Client: The target is the phage-related baseplate assembly protein from Bartonella.

Target sequence: MLAFARGTSLDHLGDFHGVTRLLDEDDARFRRRIRLKRQGHSTGGTVPHYQYFALSSDIHVKDAFVYRLGKSPLIHVALFSDSPSGVADEALIAKVQAALDDPHVKMTNDHILVKSAVQRMINVSADFWLLPDEGSFVLERAEQNLRAEWARAQRLGRDLSLSWILSRLMVEGVHHVNITHPCEDLLVAPDEAVALGEIVLSERGRAY

Starting minibinder: DPGEPTLEEEVELDEAVIERAQPEFRALMAAMNLKGGDNFPRNSPRRMAIFVREASEIYERALAEYLREKREQQ

Predicted structure:
């Protein structure tokens, strides 16, 4: 039900769970906060609880990875920002830190340490062959689709595979694509996030 | 309270232990990237949970070793 709710129906579902949509928050992000709110009240416990409040504190928190090592009282919160670099600046870190330190949020024995995630920048280049009647605007649509789909899929610890890139470049009008860079899947750590750098798409010919 | 560690002291201890454990954390990441299947599924909450569980064990061993060495230096 939550996965399929949209717009006004999603707002009603949020209200049922005590979650109010943030200004300019899209459905995907809002749905994720509702899911985290539910998990924080049930079996998930501490991690989804702090993830919920990290995302709720500022719209510019795109993702948060929350963890505790062993029995340490320190709760580590790695932030992925929606800034071009993905790096959370000191102002964003301070804002999230303050939100999590709120007595109504922080559990009694927890000590919160908010930090920025690590950015992994990757450039993409590919050679294209178009269907015979297609214009060069196909390349612009392919780049726009790749960027839009990655912005939607991008999370901490999310790998970027060659097959995923290929599938997003294969827009209508494309016969086939040869990705020239990267040469292999980009695998990332849980506190890392991939940012797309330059995308250079080159028309090499046409085929049917 | 006198004798209670400050937050700064807890953070410094945590950071020292994490730095000591870096080789094992790197090995864990390599193993997780090679085992994207049943036990370490890629890009999922389960991968994150498995990482934290295994990393916690590495951390606890590194902490025990760090504290033992500090005691032996006294």
């Amino acid at each position: 039900m939550l996965a399929f709710a949209r717009g006004t129906s999603l707002d009603h579902l949020g209200d049922f769970h005590g979650v109010t949509r943030l200004l300019d928050e899209d459905d995907a992000r809002f749905r994720r906060r509702i899911r985290l709110k539910r998990q924080g009240h049930s079996t998930g416990g501490t991690v989804p609880h702090y993830q919920y409040f990290a995302l709720s504190s500022d719209i510019h928190v795109k993702d948060a990875f929350v963890y505790r090592l062993g029995k340490s009282p320190l709760i580590h919160v790695a932030l992925f920002s929606d800034s071009p670099s993905g790096v959370a600046d000191e102002a964003l870190i301070a804002k999230v830190q303050a939100a999590l330190d709120d007595p109504h949020v922080k559990m009694t024995n927890d000590h919160i340490l908010v930090k920025s995630a690590v950015q992994r920048m990757i450039n993409v280049s590919a050679d294209f062959w178009l269907l015979p009647d297609e214009g060069s605007f196909v390349l612009e649509r392919a780049e726009q689709n790749l960027r839009a789909e990655w912005a939607r899929a991008q999370r901490l610890g999310r790998d970027l595979s060659l097959s995923w890139i290929l599938s997003r470049l294969m827009v209508e009008g494309v016969h086939h694509v040869n990705i020239t860079h990267p040469c292999e899947d980009l695998l990332v750590a849980p506190d890392e996030a991939v940012a797309l750098g330059e995308i250079v798409l080159s028309e090499r010919g046409r085929a049917y | 309270d006198p004798g209670e560690p400050t937050l700064e002291e807890e953070v410094e201890l945590d950071e020292a232990v994490i730095e000591r454990a870096q080789p094992e954390f790197r090995a864990l990441m390599a193993a997780m990237n090679l085992k994207g299947g049943d036990n370490f599924p890629r890009n999922s909450p389960r991968r994150m949970a498995i990482f934290v569980r295994e990393a916690s064990e590495i951390y606890e061993r590194a902490l025990a070793e760090y504290l033992r060495e500090k005691r032996e230096q006294q």

Consultant: Every gain, loss or neutral effect discussed here, like every structure, is computed rather than measured.

Client: What does the first step, D14T/R42L/E60Q, do to the binder?

Consultant: It is expected to hurt. It removes charges from helix 1, the loop and helix 2, but neither version has a reliable placement on the target, so contacts cannot explain why. The starting design remains our template, the best so far.

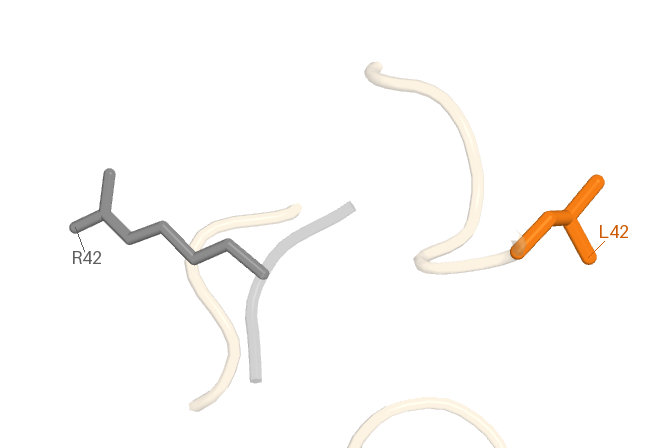
R42L, with the old binder overlaid on the new pose, the old side chain gray and the new orange; target residues, otherwise blue, are too distant to appear. The close-ups each come from a single predicted structure, whose polar contacts are dashed; some don't hold up in repeat predictions, and the text doesn't count them.

Client: What about N43D/A55L/E60W?

Consultant: Predicted affinity falls. The loop gains an acid and helix 2 gains hydrophobic bulk, but there is still no trustworthy complex to interpret. The template stays.

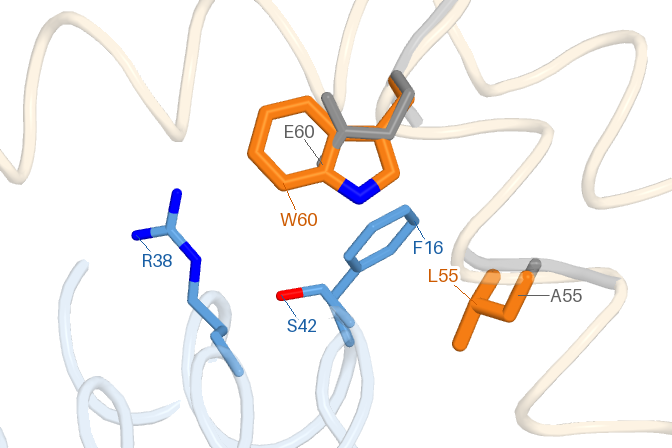
E60W and A55L with target Phe16, Arg38 and Ser42, the old binder overlaid on the new pose.

Client: And M29K/N33Q/E60L?

Consultant: Predicted affinity is about the same. These helical changes leave the binder's placement unresolved, and none is kept.

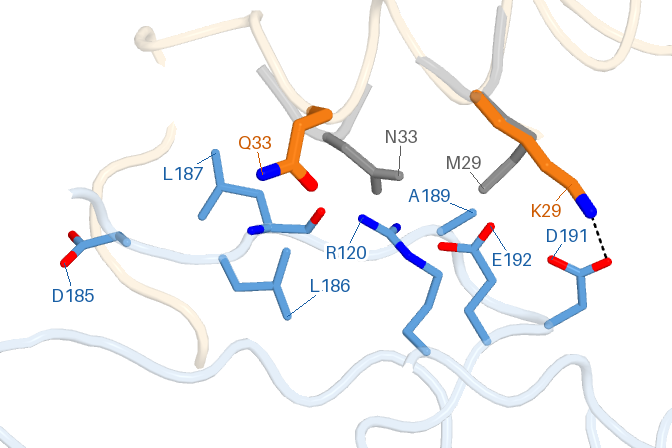
M29K and N33Q with target residues including Arg120, Asp191 and Glu192, the old binder overlaid on the new pose.

Client: How does D14E/Q22R/R42A fare?

Consultant: It is expected to help and becomes the template. A credible complex now appears, with Glu14 in helix 1 hydrogen-bonding to target Ser72 and His76 and resting against Leu74. A carboxylate suits those hydroxyl and imidazole donors. Binder Arg22 and Ala42 make no consistent contact, but because the changes arrive together, Glu14 cannot take sole credit.

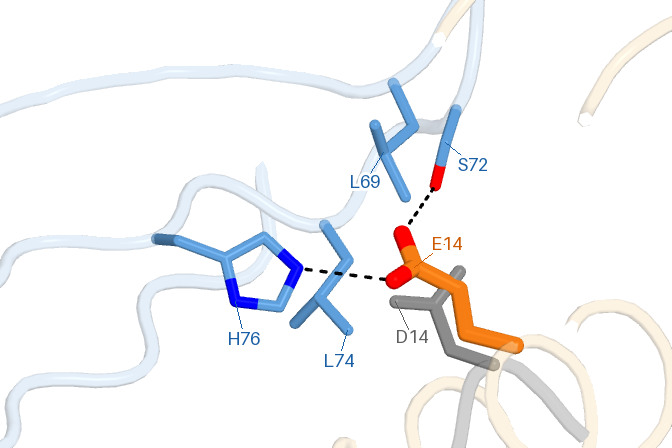
D14E with target Leu69, Ser72, Leu74 and His76.

Client: What happens with M48A/V52T/S56D in helix 2?

Consultant: The expected effect is neutral, so the template stands. The binder shifts, and its residue 48 trades target Gly157 and Pro190 for Phe65. Thr52 only grazes target Arg68, while Asp56 preserves serine's hydrogen bond to the target's Gly70 backbone. New salt bridges to target Lys115 and Asp191 may offset the lost packing.

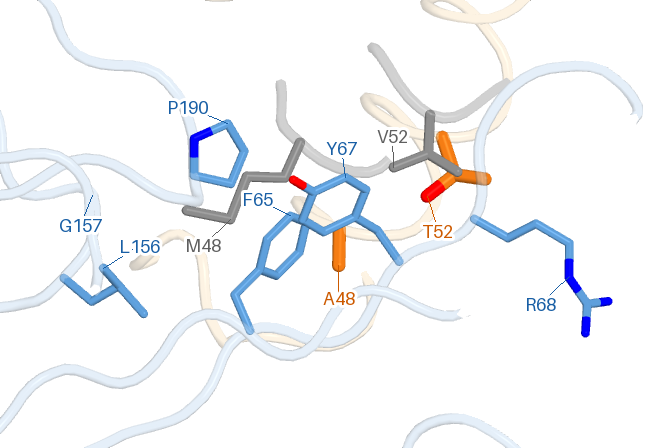
M48A and V52T with target residues including Phe65, Arg68, Gly157 and Pro190.

Client: And E10D alone?

Consultant: Predicted affinity rises, and the change is kept. The shorter acid in helix 1 stays against target Pro73, adds Leu74 and turns its His111 contact into a hydrogen bond. Binder Tyr59 also reaches target Ser72. With charge unchanged, better fit is the likely reason.

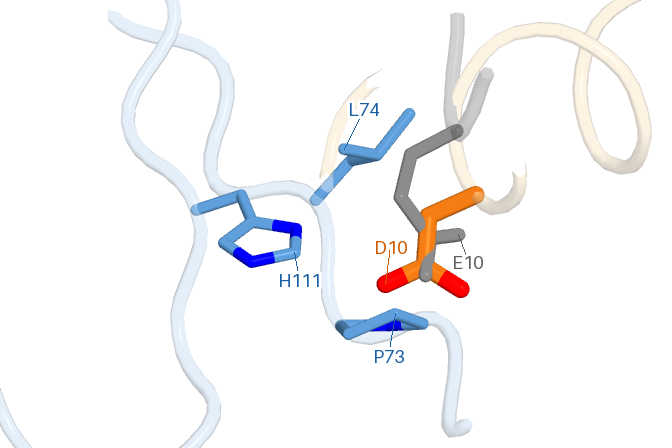
E10D with target Pro73, Leu74 and His111.

Client: What follows from D10Q/E14D/Y66K?

Consultant: This design is predicted to bind far more tightly and becomes the template. Gln10 gives up the bond to target His111 but retains Pro73 and Leu74. Asp14 keeps its hydrogen bonds and now nestles against target Leu69 and His76 as well as Leu74. Lys66, like the tyrosine before it, has no lasting contact.

As the binder shifts, its Val17 meets target Leu69, Ile18 meets target Tyr67, and Arg22 forms a salt bridge with target Asp191. The shorter residue 14 may draw helix 1 closer, though this step does not isolate it.

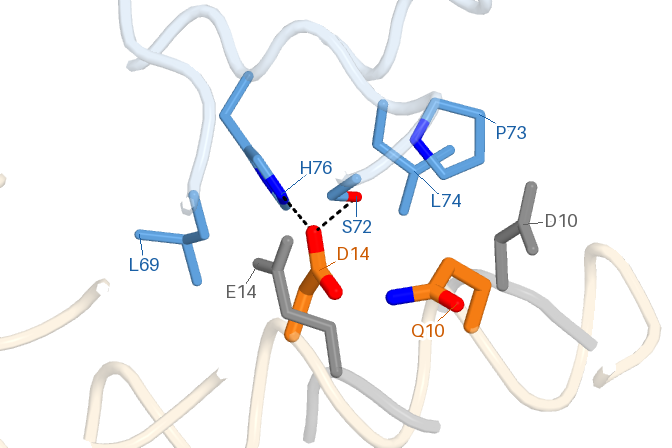
E14D and D10Q with target Leu69, Ser72, Pro73, Leu74 and His76, the old binder overlaid on the new pose.

Client: What does F51V do?

Consultant: Predicted affinity falls sharply. In helix 2, Phe51 spans target Phe65, Ala189 and Pro190, whereas valine reaches only Pro190. This hydrophobic patch apparently needs the ring's breadth, so Phe51 stays.

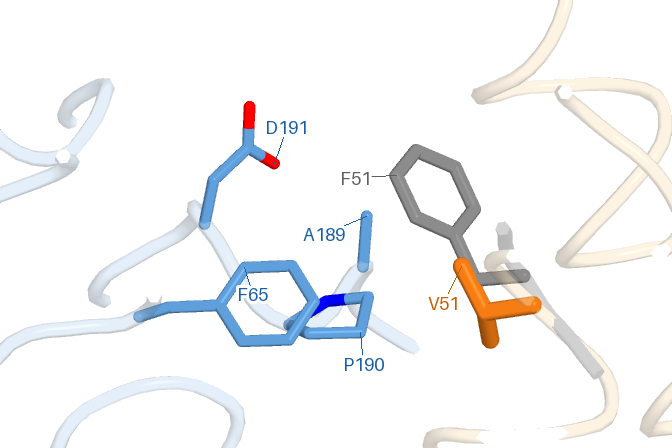
F51V with target Phe65, Ala189, Pro190 and Asp191.

Client: How about I18M/N43H/A55I?

Consultant: It is expected to hurt badly and is discarded. Met18 retains target Tyr67 but loses Leu69. In the binder's loop, His43 forfeits asparagine's hydrogen bonds to target Asp63 and the Leu156 backbone. Residue 55 brushes target Tyr67 instead of Leu69, and the shifted binder loses Phe51's contact with target Ala189. Any of these could contribute.

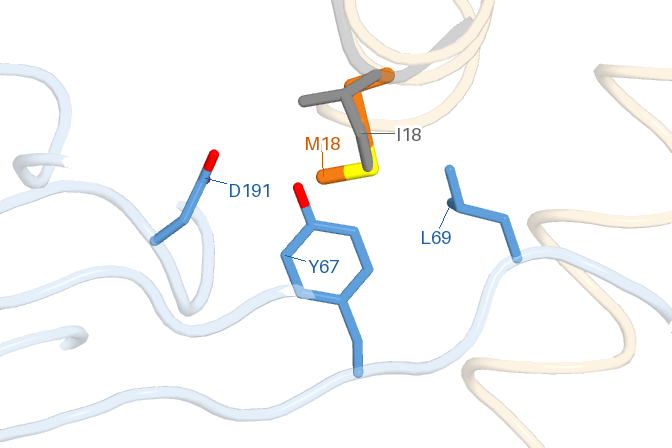
I18M with target Tyr67, Leu69 and Asp191.

Client: And F25L/Y59M?

Consultant: The variant is predicted to bind more weakly, so both rings stay. Phe25 in helix 1 covers target Val188, Ala189 and Pro190; leucine keeps only Pro190. In helix 2, Met59 holds target Leu69 but exchanges Ser72 for Tyr67. The binder moves, gaining some contacts but losing Asp14's bond to target Ser72. Reduced aromatic coverage is a plausible cause.

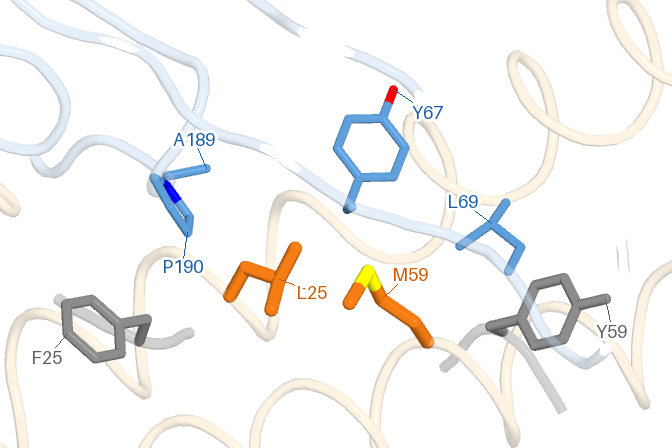
Y59M and F25L with target Tyr67, Leu69, Ala189 and Pro190, the old binder overlaid on the new pose.

Client: What comes of N43H/F51T?

Consultant: Predicted affinity falls steeply, leaving the template unchanged. His43 keeps the bond to the target's Leu156 backbone and touches Arg155, but loses Asp63. Thr51 reaches only target Pro190. Valine showed the same deficit by itself, so losing the ring may explain much of this drop.

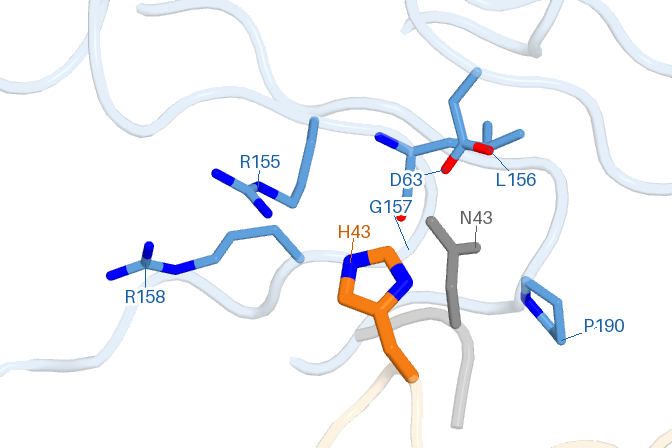
N43H with target residues including Asp63, Arg155 and Leu156.

Client: What about I18S/R26K/R47K?

Consultant: It is expected to hurt greatly and is not kept. The binder no longer settles reliably on the target. In the template, Ile18 lies against target Tyr67 and Leu69. Arg26 in helix 1 pairs with target Glu192 and bonds to the Leu187 backbone, while Arg47 in helix 2 does likewise with target Asp159 and the Val188 backbone. Lysine preserves charge but may be unable to bridge these partners as arginine does. Serine also removes hydrophobic surface, so the blame cannot be divided.

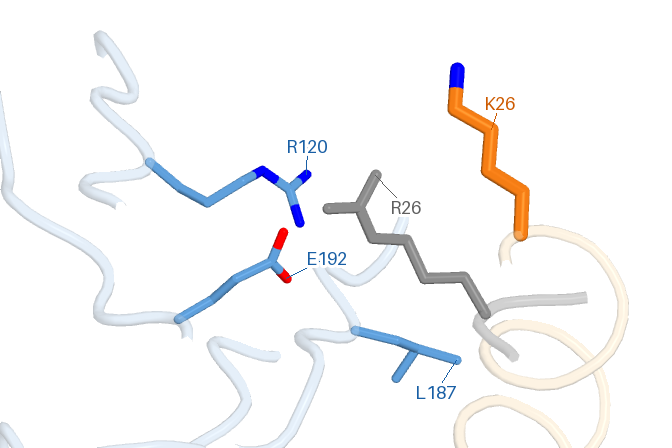
R26K with target Arg120, Leu187 and Glu192, the variant overlaid on the earlier pose.

Client: How does P41D/E54M turn out?

Consultant: Predicted affinity rises, making this the template. Unlike proline, Asp41 in the loop lightly contacts target Gly157, Arg158 and Asp159. Residue 54 in helix 2 has no stable contact before or after. Binder Asn43 gains a bond to the target's Pro190 backbone and Phe51 gains target Tyr67, although Glu60 loses its bond to the target's Lys71 backbone. The benefit may be indirect and could come from either change.

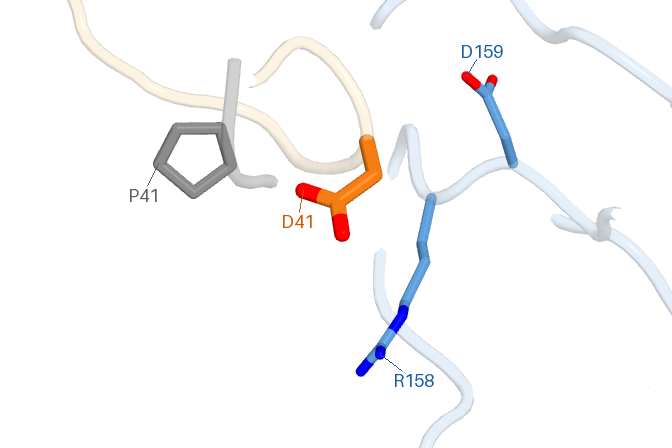
P41D with target Arg158 and Asp159, the old binder overlaid on the new pose.

Client: And Q10Y/D14E?

Consultant: This is predicted to bind far more weakly and is set aside. Both positions lose hydrogen bonds to target Ser72, and Tyr10 also loses target Leu74. Helix 1 shifts, finding other contacts but separating its Val11, Val17 and Ile18 from target Leu74, Leu69 and Tyr67, respectively. The larger side chains may disrupt a close fit. D14E accompanied a gain earlier, but with different partners and a template that had no clear placement.

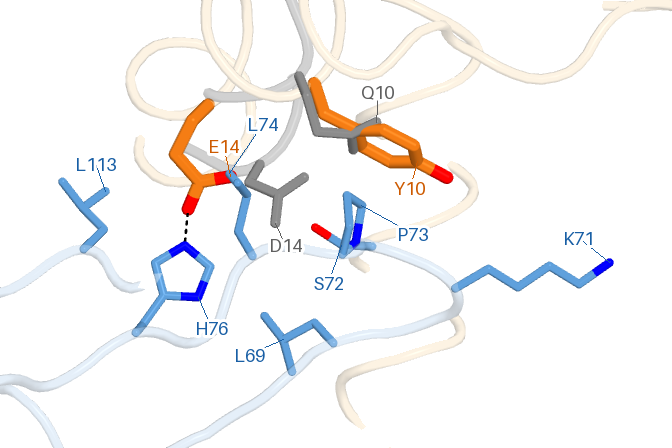
D14E and Q10Y with target residues including Ser72, Pro73, Leu74 and His76.

Client: What does D41M/N43M/S56A do?

Consultant: Predicted affinity falls heavily, and the template stays. No dependable complex remains. Methionine cannot reproduce Asn43's side-chain hydrogen bonding, and alanine lacks Ser56's hydroxyl, so links to the target backbone at Leu156, Pro190 and Gly70 are probably lost. Replacing Asp41, at the edge of the interface, may matter too.

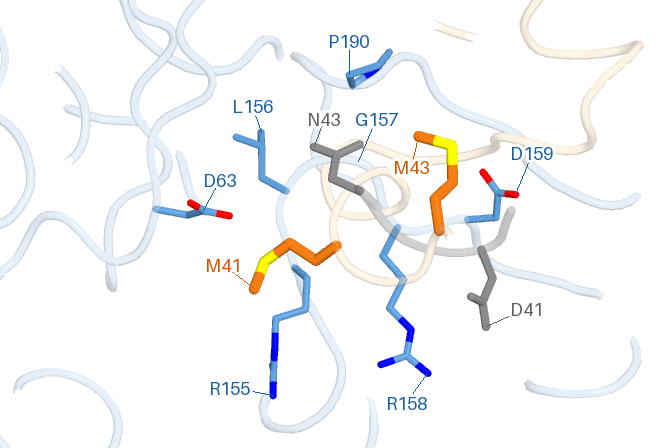
N43M and D41M with target residues including Leu156, Arg158 and Pro190, the variant overlaid on the earlier pose.

Client: And A55S?

Consultant: Predicted affinity is essentially level, and the change is not adopted. Either side chain on helix 2 only skims target Leu69, so the hydroxyl seems to add little.

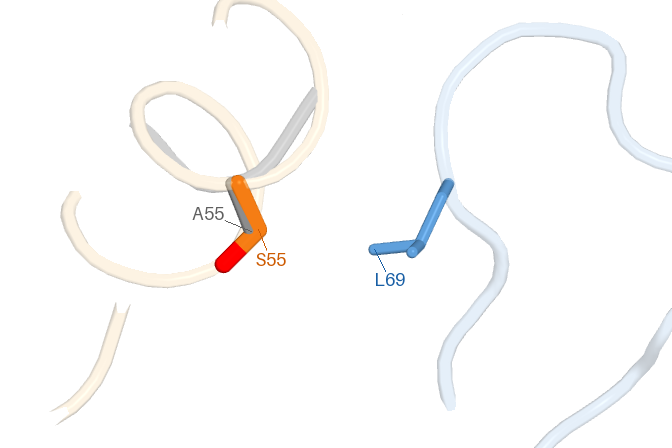
A55S with target Leu69.

Client: Which design is best overall?

Consultant: The template from the P41D/E54M step. It carries E10Q/Q22R/P41D/R42A/E54M/Y66K, with Asp14 restored, and is predicted to bind far more tightly than the start, through a confidently modelled interface.

Final sequence: DPGEPTLEEQVELDEAVIERARPEFRALMAAMNLKGGDNFDANSPRRMAIFVRMASEIYERALAEKLREKREQQ

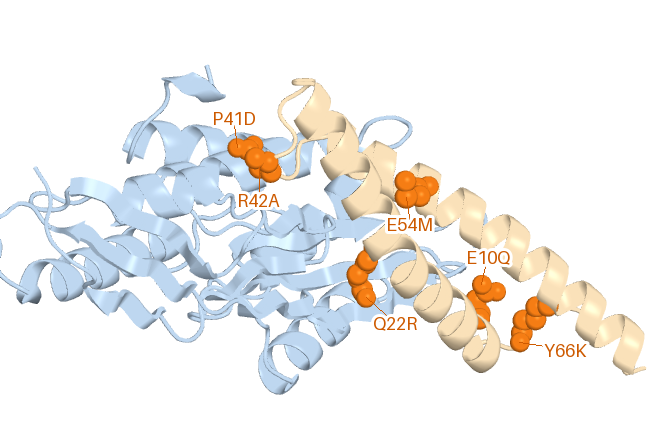
The whole final complex, target pale blue and binder pale orange, with side chains that differ from the start as orange spheres.

Client: So what does this target want from a binder?

Consultant: The predictions favor aromatic coverage around target Phe65, Ala189 and Pro190. The clearest case is binder Phe51, supported by Phe25. Binder Val11, Val17, Ile18 and Tyr59 add hydrophobic contact along target Tyr67, Leu69 and Leu74.

They also favor well-fitted polar groups: Gln10 and a short Asp14 near target Ser72 and His76, Asn43 and Ser56 bonding to target backbone, and Arg22, Arg26 and Arg47 facing target Asp191, Glu192 and Asp159, respectively.

They argue most directly against shrinking binder Phe51. With less certainty, since those changes came in groups, they discourage enlarging Gln10 and Asp14, replacing Ile18 or Asn43, removing the rings at 25 and 59, and substituting lysine for Arg26 and Arg47.